User: How can a small helical binder grip a surface where greasy side chains lie among charged ones? My target is the toxin RelE from Bacilli.

Target sequence: MKKYNFDVYEKENGEAPFLEYLDSLDVKSRAKILRAITIVEDFGVHSPPGYIDHLDDGIYELRVKFSSNIFRCLYFHFSNNKYIITHGFTKKTQKTPSREITKSKEYRKDYLERKGDKDEK

Starting minibinder, 75 residues: GEERKRRLREAIADLTEFLRFFQDKLANFQEAAARRKARGDTKMMREDARTLRRYREIIGGNRAAIAENARLLAQ

Structure prediction before any mutation:
């Protein structure tokens, strides 16, 4: 049984920022990111050091280091073991830019307003 | 050559990981969507249908890419 179950955020118009981010990457980088997501789903809070971190106000980061890049997937906890990935980006700096955290919070607000208490299973 | 075949095998392996990931997401989402429908929570039906279609399209595209790489590998 998975510790985390990740779903992907979709805007009301159907656009999926995380899937668009994945499409912008080469196949190897995509595979590394998806493997890291699977590891975090299996281990949750017990994921290996460096995989996940809390950023601010319930926004979390899944980090993947590959080929001198750091790929970052921002997510939040929705309910039970369900976590929502809002979007991804690539940065070499250690600190996540505040604009990305703000963007993730805006996506969370949109998600909760549309699906808040209805997908609790 | 040998380098071309190695690149094709690596691409197939990476695409297969992508495929399996989205097959798992589709299965989980189908079950959740079916439970919402069974409970009468039809409010999200349009969005659920769109998400299911997206996962099926991603899976289909990955299967096609794997098949094309396998065809080239056999040459």
């Amino acid at each position: 049984m998975k510790k985390y179950n990740f779903d992907v955020y979709e805007k009301e118009n159907g656009e999926a920022p995380f899937l668009e981010y994945l499409d912008s990457l080469d196949v190897k980088s995509r595979a590394k990111i998806l493997r890291a997501i699977t590891i975090v789903e299996d281990f949750g809070v017990h994921s290996p050091p460096g995989y996940i971190d809390h950023l601010d106000d319930g926004i979390y980061e899944l980090r993947v280091k590959f080929s001198s890049n750091i790929f970052r997937c921002l997510y939040f906890h929705f309910s039970n073991n369900k976590y929502i990935i809002t979007h991804g980006f690539t940065k070499k700096t250690q600190k996540t830019p505040s604009r990305e955290i703000t963007k993730s919070k805006e996506y969370r607000k949109d998600y909760l307003e549309r699906k808040g208490d209805k997908d609790e299973k | 050559g040998e380098e071309r075949k190695r690149r094709l095998r690596e691409a197939i392996a990476d695409l297969t990981e992508f495929l399996r990931f989205f097959q798992d997401k589709l299965a989980n989402f189908q079950e959740a969507a079916a439970r919402r429908k069974a409970r009468g929570d039809t409010k999200m039906m349009r969005e659920d249908a769109r998400t299911l279609r997206r996962y099926r399209e991603i899976i289909g595209g990955n299967r096609a890419a794997i098949a094309e790489n396998a065809r080239l590998l056999a040459q």

Expert: It has to cover the nonpolar atoms while leaving nearby charges with a partner or access to water. Here the binder's first helix lies along a RelE helix bearing Lys28, Ala31, Leu34 and Arg35, while its second helix meets a target loop around Glu10 and Gly14. All structures and outcomes here are computed, with each verdict resting on a model's assessment of the interface and none on an experiment.

User: What happens on mutating binder phenylalanine 21 to isoleucine?

Expert: The candidate scores far below the starting design, which remains the baseline. Phe21, in the first helix, rests against target Leu34 and Ile37. With isoleucine, the binder cannot be placed reliably, so there are no new contacts to read. The shorter, branched side chain may fail to fill the space the ring occupies.

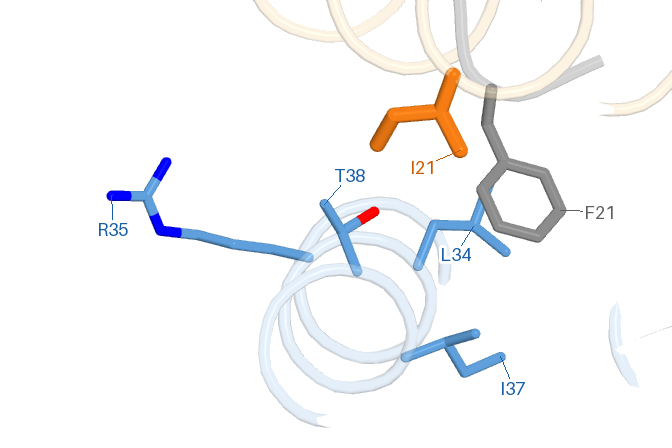
Phenylalanine 21 to isoleucine, overlaid on the earlier pose, with the old side chain gray, the new one orange, and target Leu34, Arg35, Ile37 and Thr38 blue. These views use one predicted model apiece and draw its polar contacts as dashes; the text counts only contacts that most of the models share.

User: And binder aspartate 24 to isoleucine?

Expert: That is predicted to weaken binding greatly. Asp24, about one turn further along, forms a salt bridge with target Lys2, and the mutant has no dependable docked arrangement. Isoleucine changes both charge and shape, so the lost bridge need not be the cause.

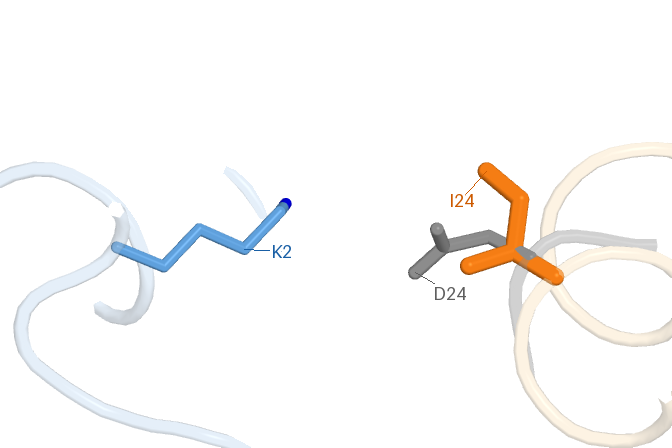
Aspartate 24 to isoleucine, beside target Lys2.

User: What about phenylalanine 21 to tyrosine in the binder?

Expert: It ranks far worse, and the model no longer settles on a complex. Tyrosine keeps the ring that meets target Leu34 and Ile37 but adds a hydroxyl, which is costly to bury without a partner. Together with the isoleucine result, this suggests a site sensitive to both shape and polarity.

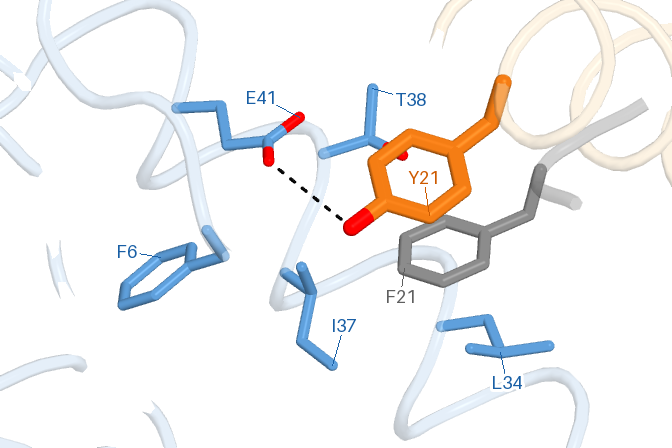
Phenylalanine 21 to tyrosine, among target Phe6, Leu34, Ile37, Thr38 and Glu41.

User: How does binder aspartate 14 to tryptophan fare?

Expert: The mutation is computed to be unfavorable. Asp14, in the first helix, touches target Ala31, whereas tryptophan spreads over Val27 and Lys28 as well. Meanwhile, binder Glu10 loses its salt bridge to target Lys28. Despite the wider contact, a bulky neutral ring probably suits this positively charged stretch less than a small acid does.

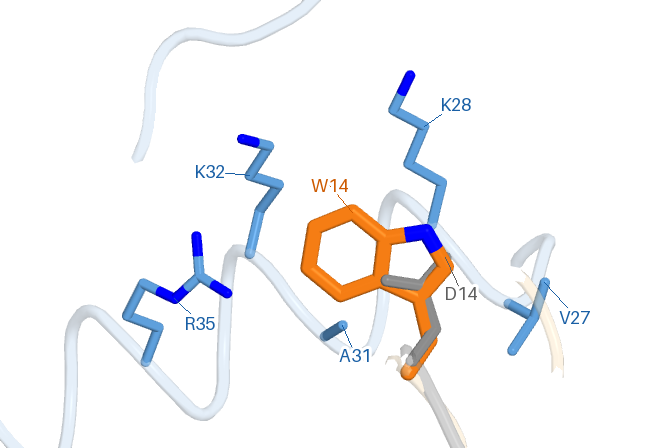
Aspartate 14 to tryptophan, with target Val27, Lys28, Ala31, Lys32 and Arg35.

User: Suppose the mutation is binder lysine 25 to arginine.

Expert: This candidate is expected to be a weaker binder. From the first helix, Lys25 pairs with target Glu41 and hydrogen bonds to Asn5 and the Phe6 backbone, close to the like charge of target Lys2. Arginine keeps all of this except the Asn5 bond. Its broader charged tip may fit awkwardly, though the contacts leave the cause open.

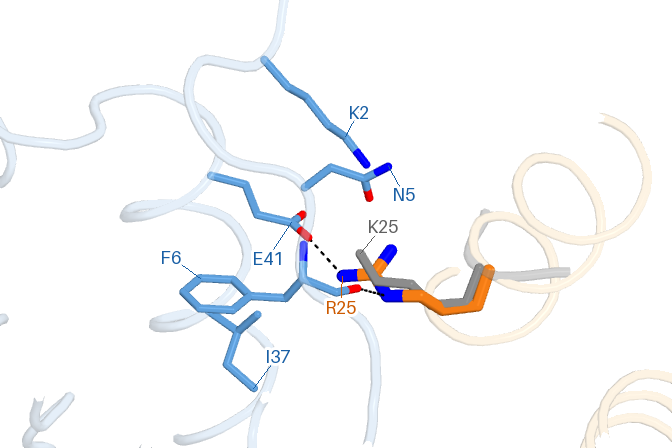
Lysine 25 to arginine, with target Lys2, Asn5, Phe6 and Glu41.

User: What does binder glutamate 17 to valine do?

Expert: It is predicted to strengthen binding, and this candidate becomes the baseline. Glu17, in the first helix, only grazes target Arg35, while valine nestles against it. An acid might seem the natural partner for arginine, but arginine also has a hydrocarbon stem, which a compact nonpolar group can plausibly cover.

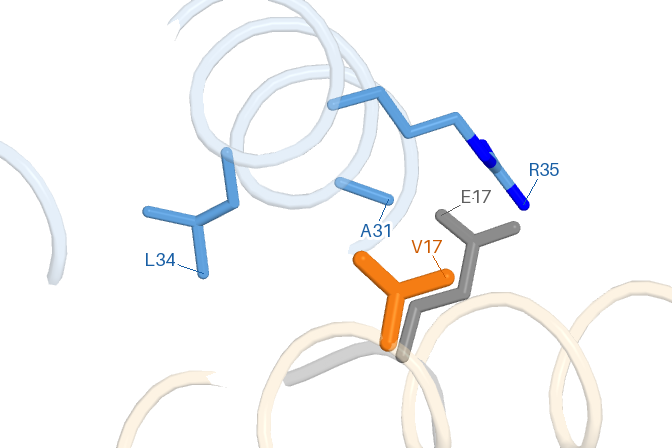
Glutamate 17 to valine, near target Ala31, Leu34 and Arg35.

User: On that baseline, what about binder arginine 54 to leucine?

Expert: It scores far below the baseline. Arg54, in the second helix, makes a salt bridge with target Glu10, hydrogen bonds to the Gly14 backbone and leans on Leu19. Leucine retains only the Leu19 contact. A like-charge encounter between binder Asp24 and target Glu41 also disappears, but the lost polar grip on the loop appears to matter more.

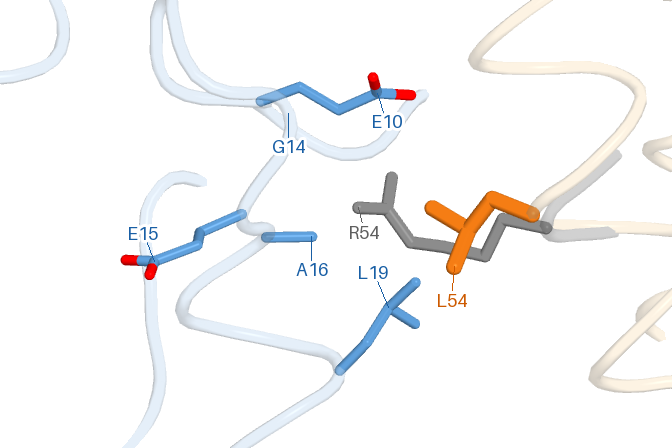
Arginine 54 to leucine, with target Glu10, Gly14 and Leu19.

User: And binder arginine 36 to serine?

Expert: The ranking is essentially unchanged, so Arg36 stays. Neither side chain at this first-helix position keeps a consistent contact with RelE. Binder Lys43 gains a salt bridge with target Glu12, without evident benefit.

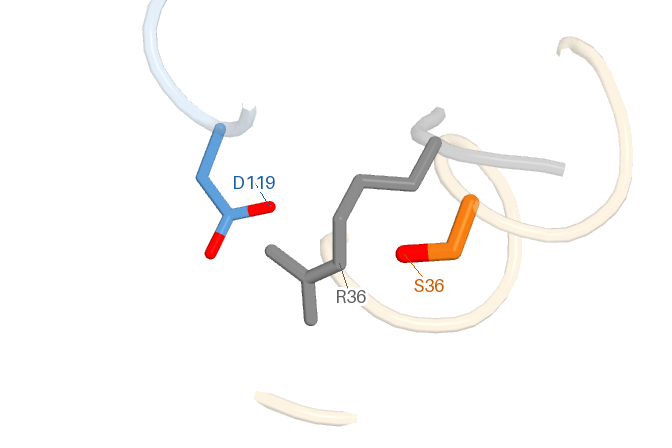
Arginine 36 to serine, with target Asp119.

User: How about aspartate 24 to tyrosine in the binder?

Expert: It scores about level with the baseline and is not kept. Tyrosine lies against target Lys2, giving up aspartate's salt bridge but also its likely repulsion from target Glu41. The bridge therefore looks dispensable. Isoleucine's earlier result may instead reflect branching near the backbone, although that comparison uses a different baseline.

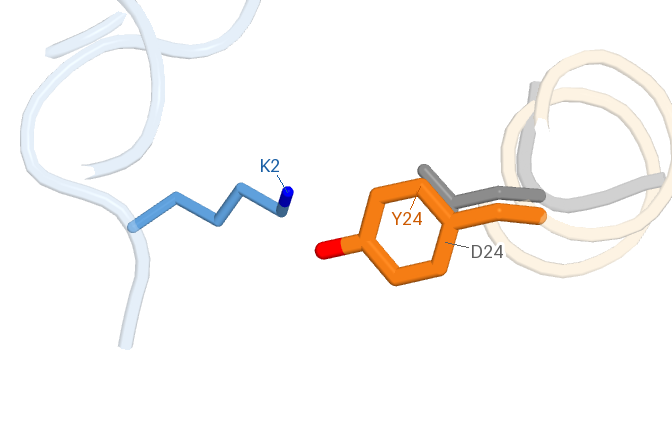
Aspartate 24 to tyrosine, beside target Lys2.

User: What follows from binder aspartate 14 to lysine?

Expert: Binding is predicted to weaken sharply. In this baseline, Asp14 touches target Ala31 and forms a salt bridge with Arg35; with lysine, no trustworthy placement emerges. Reversing the charge likely brings repulsion from a basic surface, consistent with the milder setback from neutral tryptophan.

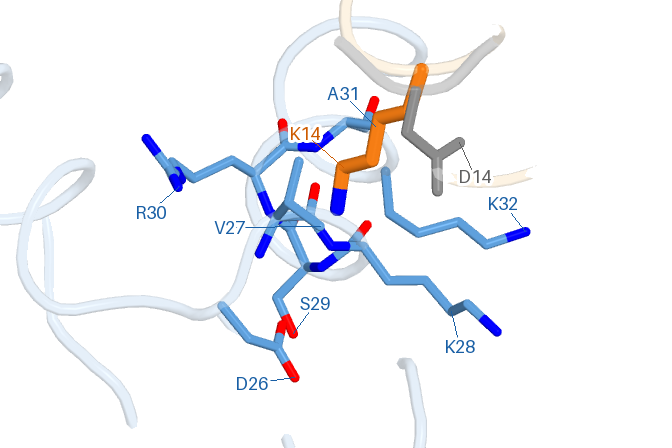
Aspartate 14 to lysine, overlaid on the earlier pose, near target Lys28, Arg30, Ala31 and Lys32.

User: And binder arginine 50 to aspartate?

Expert: That is computed to be strongly unfavorable. Arg50 reaches from the second helix to hydrogen bond with the backbone of target Glu12 and rest on Gly14. The mutant's position on RelE is uncertain. Aspartate is short, cannot donate that bond, and is probably unwelcome beside an acidic loop.

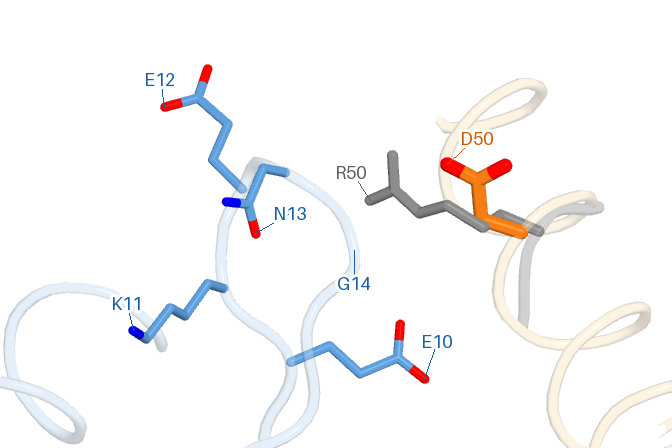
Arginine 50 to aspartate, with target residues Glu10 through Gly14.

User: What about binder phenylalanine 29 to alanine?

Expert: It ranks better, and Ala29 joins Val17 in the baseline. Neither residue at this first-helix position steadily touches the target, so the effect seems indirect. Nearby, binder Asn28 gains hydrogen bonds to target Asn5 and Asp7, and binder Lys25 settles against target Phe6. Removing the ring may let the helix sit differently, and alanine itself favors helices.

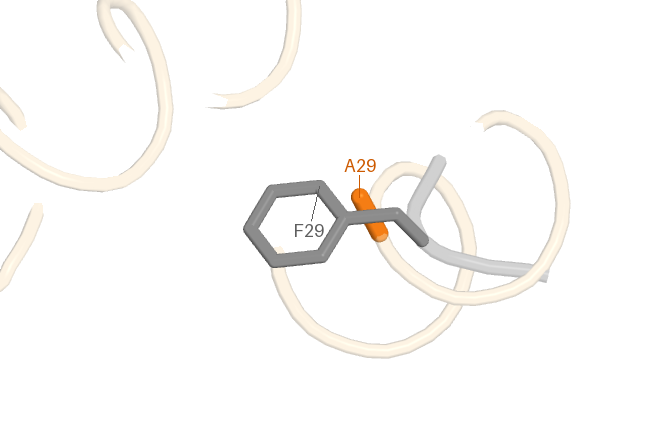
Phenylalanine 29 to alanine, with no target residue near enough to draw.

User: How does binder glutamate 57 to arginine compare?

Expert: It is computed to be roughly neutral, leaving the baseline as it is. This second-helix position has no lasting target contact with either charge. Binder Asp41 comes near the like-charged target Asp117, at no apparent cost.

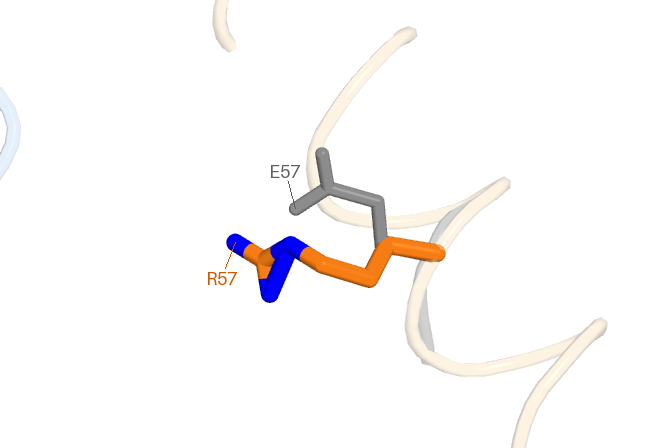
Glutamate 57 to arginine, with no target residue within drawing range.

User: And binder phenylalanine 18 to isoleucine?

Expert: This candidate is expected to be a stronger binder and becomes the baseline. Both side chains sit against target Arg30, Ala31 and Leu34, but their first-helix neighbors adjust. Binder Asp14 switches its salt bridge from target Arg35 to Lys28, and binder Val17 adds contact with target Ala31. Binder Lys25 loses its packing against target Phe6, and binder Asn28 its bond to target Asp7. The smaller residue may let the helices seat more comfortably, though these mixed changes do not establish that.

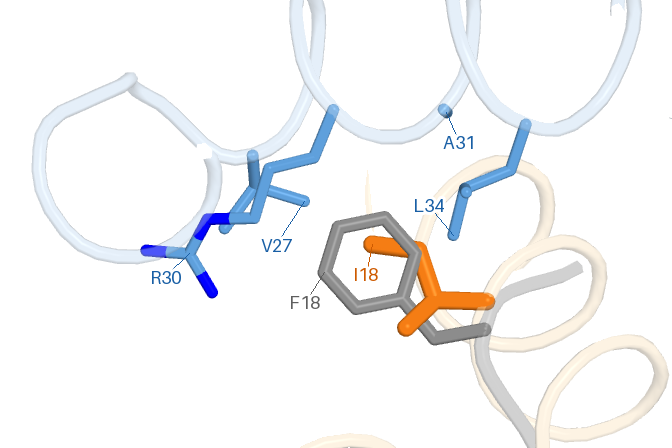
Phenylalanine 18 to isoleucine, with target Val27, Arg30, Ala31 and Leu34.

User: What about the binder's own glutamate 10 to valine?

Expert: It ranks about the same and is not carried forward. Binder Glu10, early in the first helix, pairs with target Lys28, which valine hardly reaches. Binder Asp14 loses its bridge to that lysine too, suggesting that these pairings add little, perhaps because water competes for them.

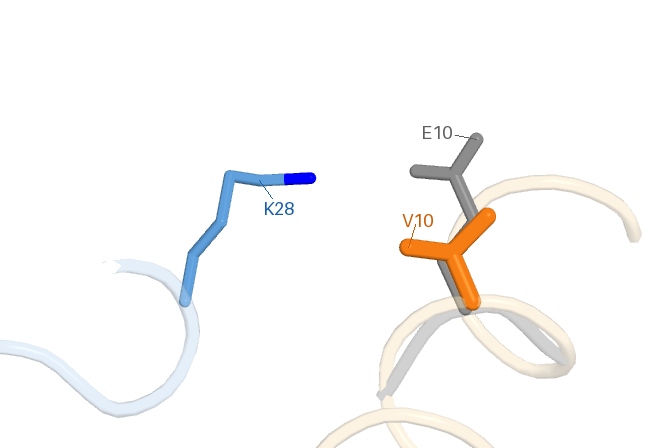
Binder glutamate 10 to valine, beside target Lys28.

User: And valine 17 to isoleucine in the binder?

Expert: Predicted binding is much the same, so Val17 remains. Both residues cover target Ala31 and Arg35, and the extra carbon finds no new partner.

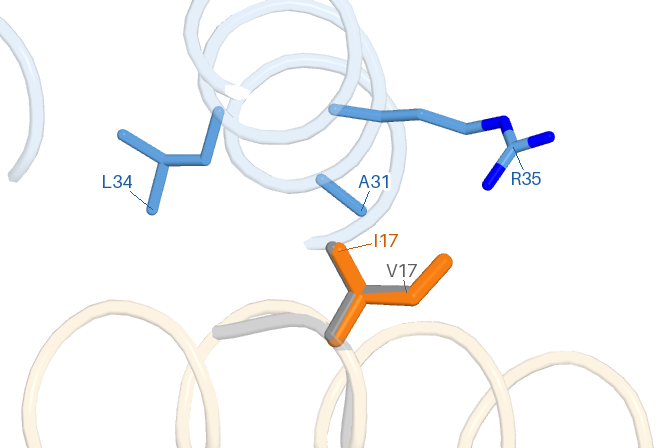
Valine 17 to isoleucine, near target Ala31, Leu34 and Arg35.

User: What does binder lysine 25 to leucine do?

Expert: It scores on a par with the baseline, which keeps Lys25. Leucine gives up the polar links to target Asn5, Phe6 and Glu41, avoids the like charge of Lys2, and lies against Asp7 and Val8. Binder Asn28 also engages target Asp7, binder Val17 shifts from target Ala31 to Leu34, and binder Ile18 loses touch with Ala31. The gains may offset the losses, so the missing Asn5 bond alone is a doubtful explanation for arginine's earlier result.

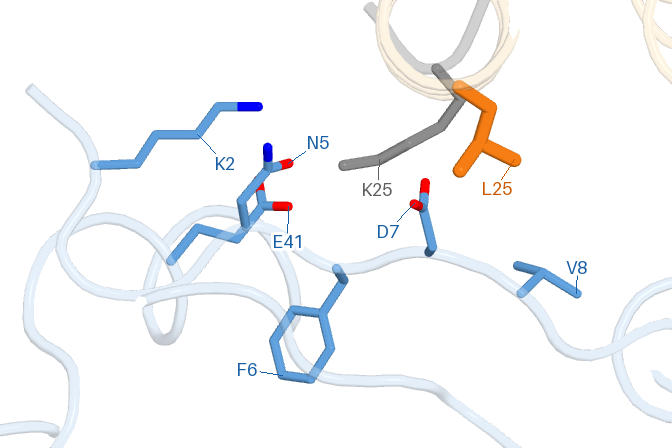
Lysine 25 to leucine, with target Lys2, Asn5, Phe6, Asp7, Val8 and Glu41.

User: Which design ranks best overall?

Expert: The one combining glutamate 17 to valine, phenylalanine 18 to isoleucine and phenylalanine 29 to alanine. It ranks far better than the start, and its interface is predicted with confidence.

Its sequence: GEERKRRLREAIADLTVILRFFQDKLANAQEAAARRKARGDTKMMREDARTLRRYREIIGGNRAAIAENARLLAQ

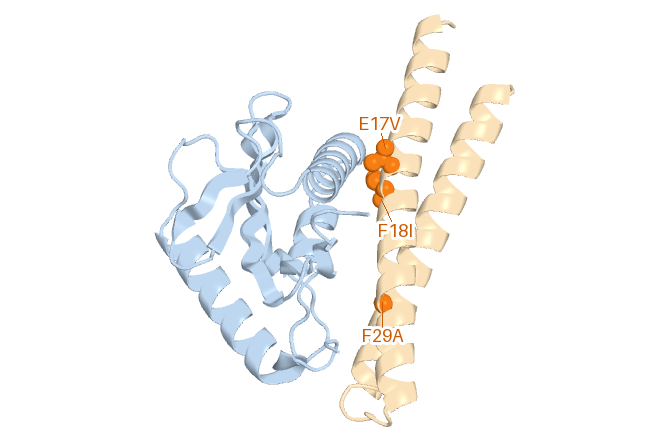
The whole final complex, with RelE pale blue, the binder pale orange, and side chains that differ from the start as orange spheres.

User: So what does this target want from a binder?

Expert: The predictions favor a closely fitted nonpolar face against the RelE helix: phenylalanine at binder position 21, isoleucine at 18, and valine or isoleucine at 17. Around it, they favor a small acid at 14 near the target's basic residues, arginines at 50 and 54 to hold the acidic loop, and alanine over phenylalanine at 29, away from direct contact. Binder positions 10, 36 and 57 tolerate the mutations tried, while 24 accepts aspartate or tyrosine and 25 accepts lysine or leucine.

They argue against isoleucine or tyrosine at 21, lysine or tryptophan at 14, isoleucine at 24, arginine at 25, and replacing either loop-facing arginine with a side chain that cannot donate its hydrogen bonds.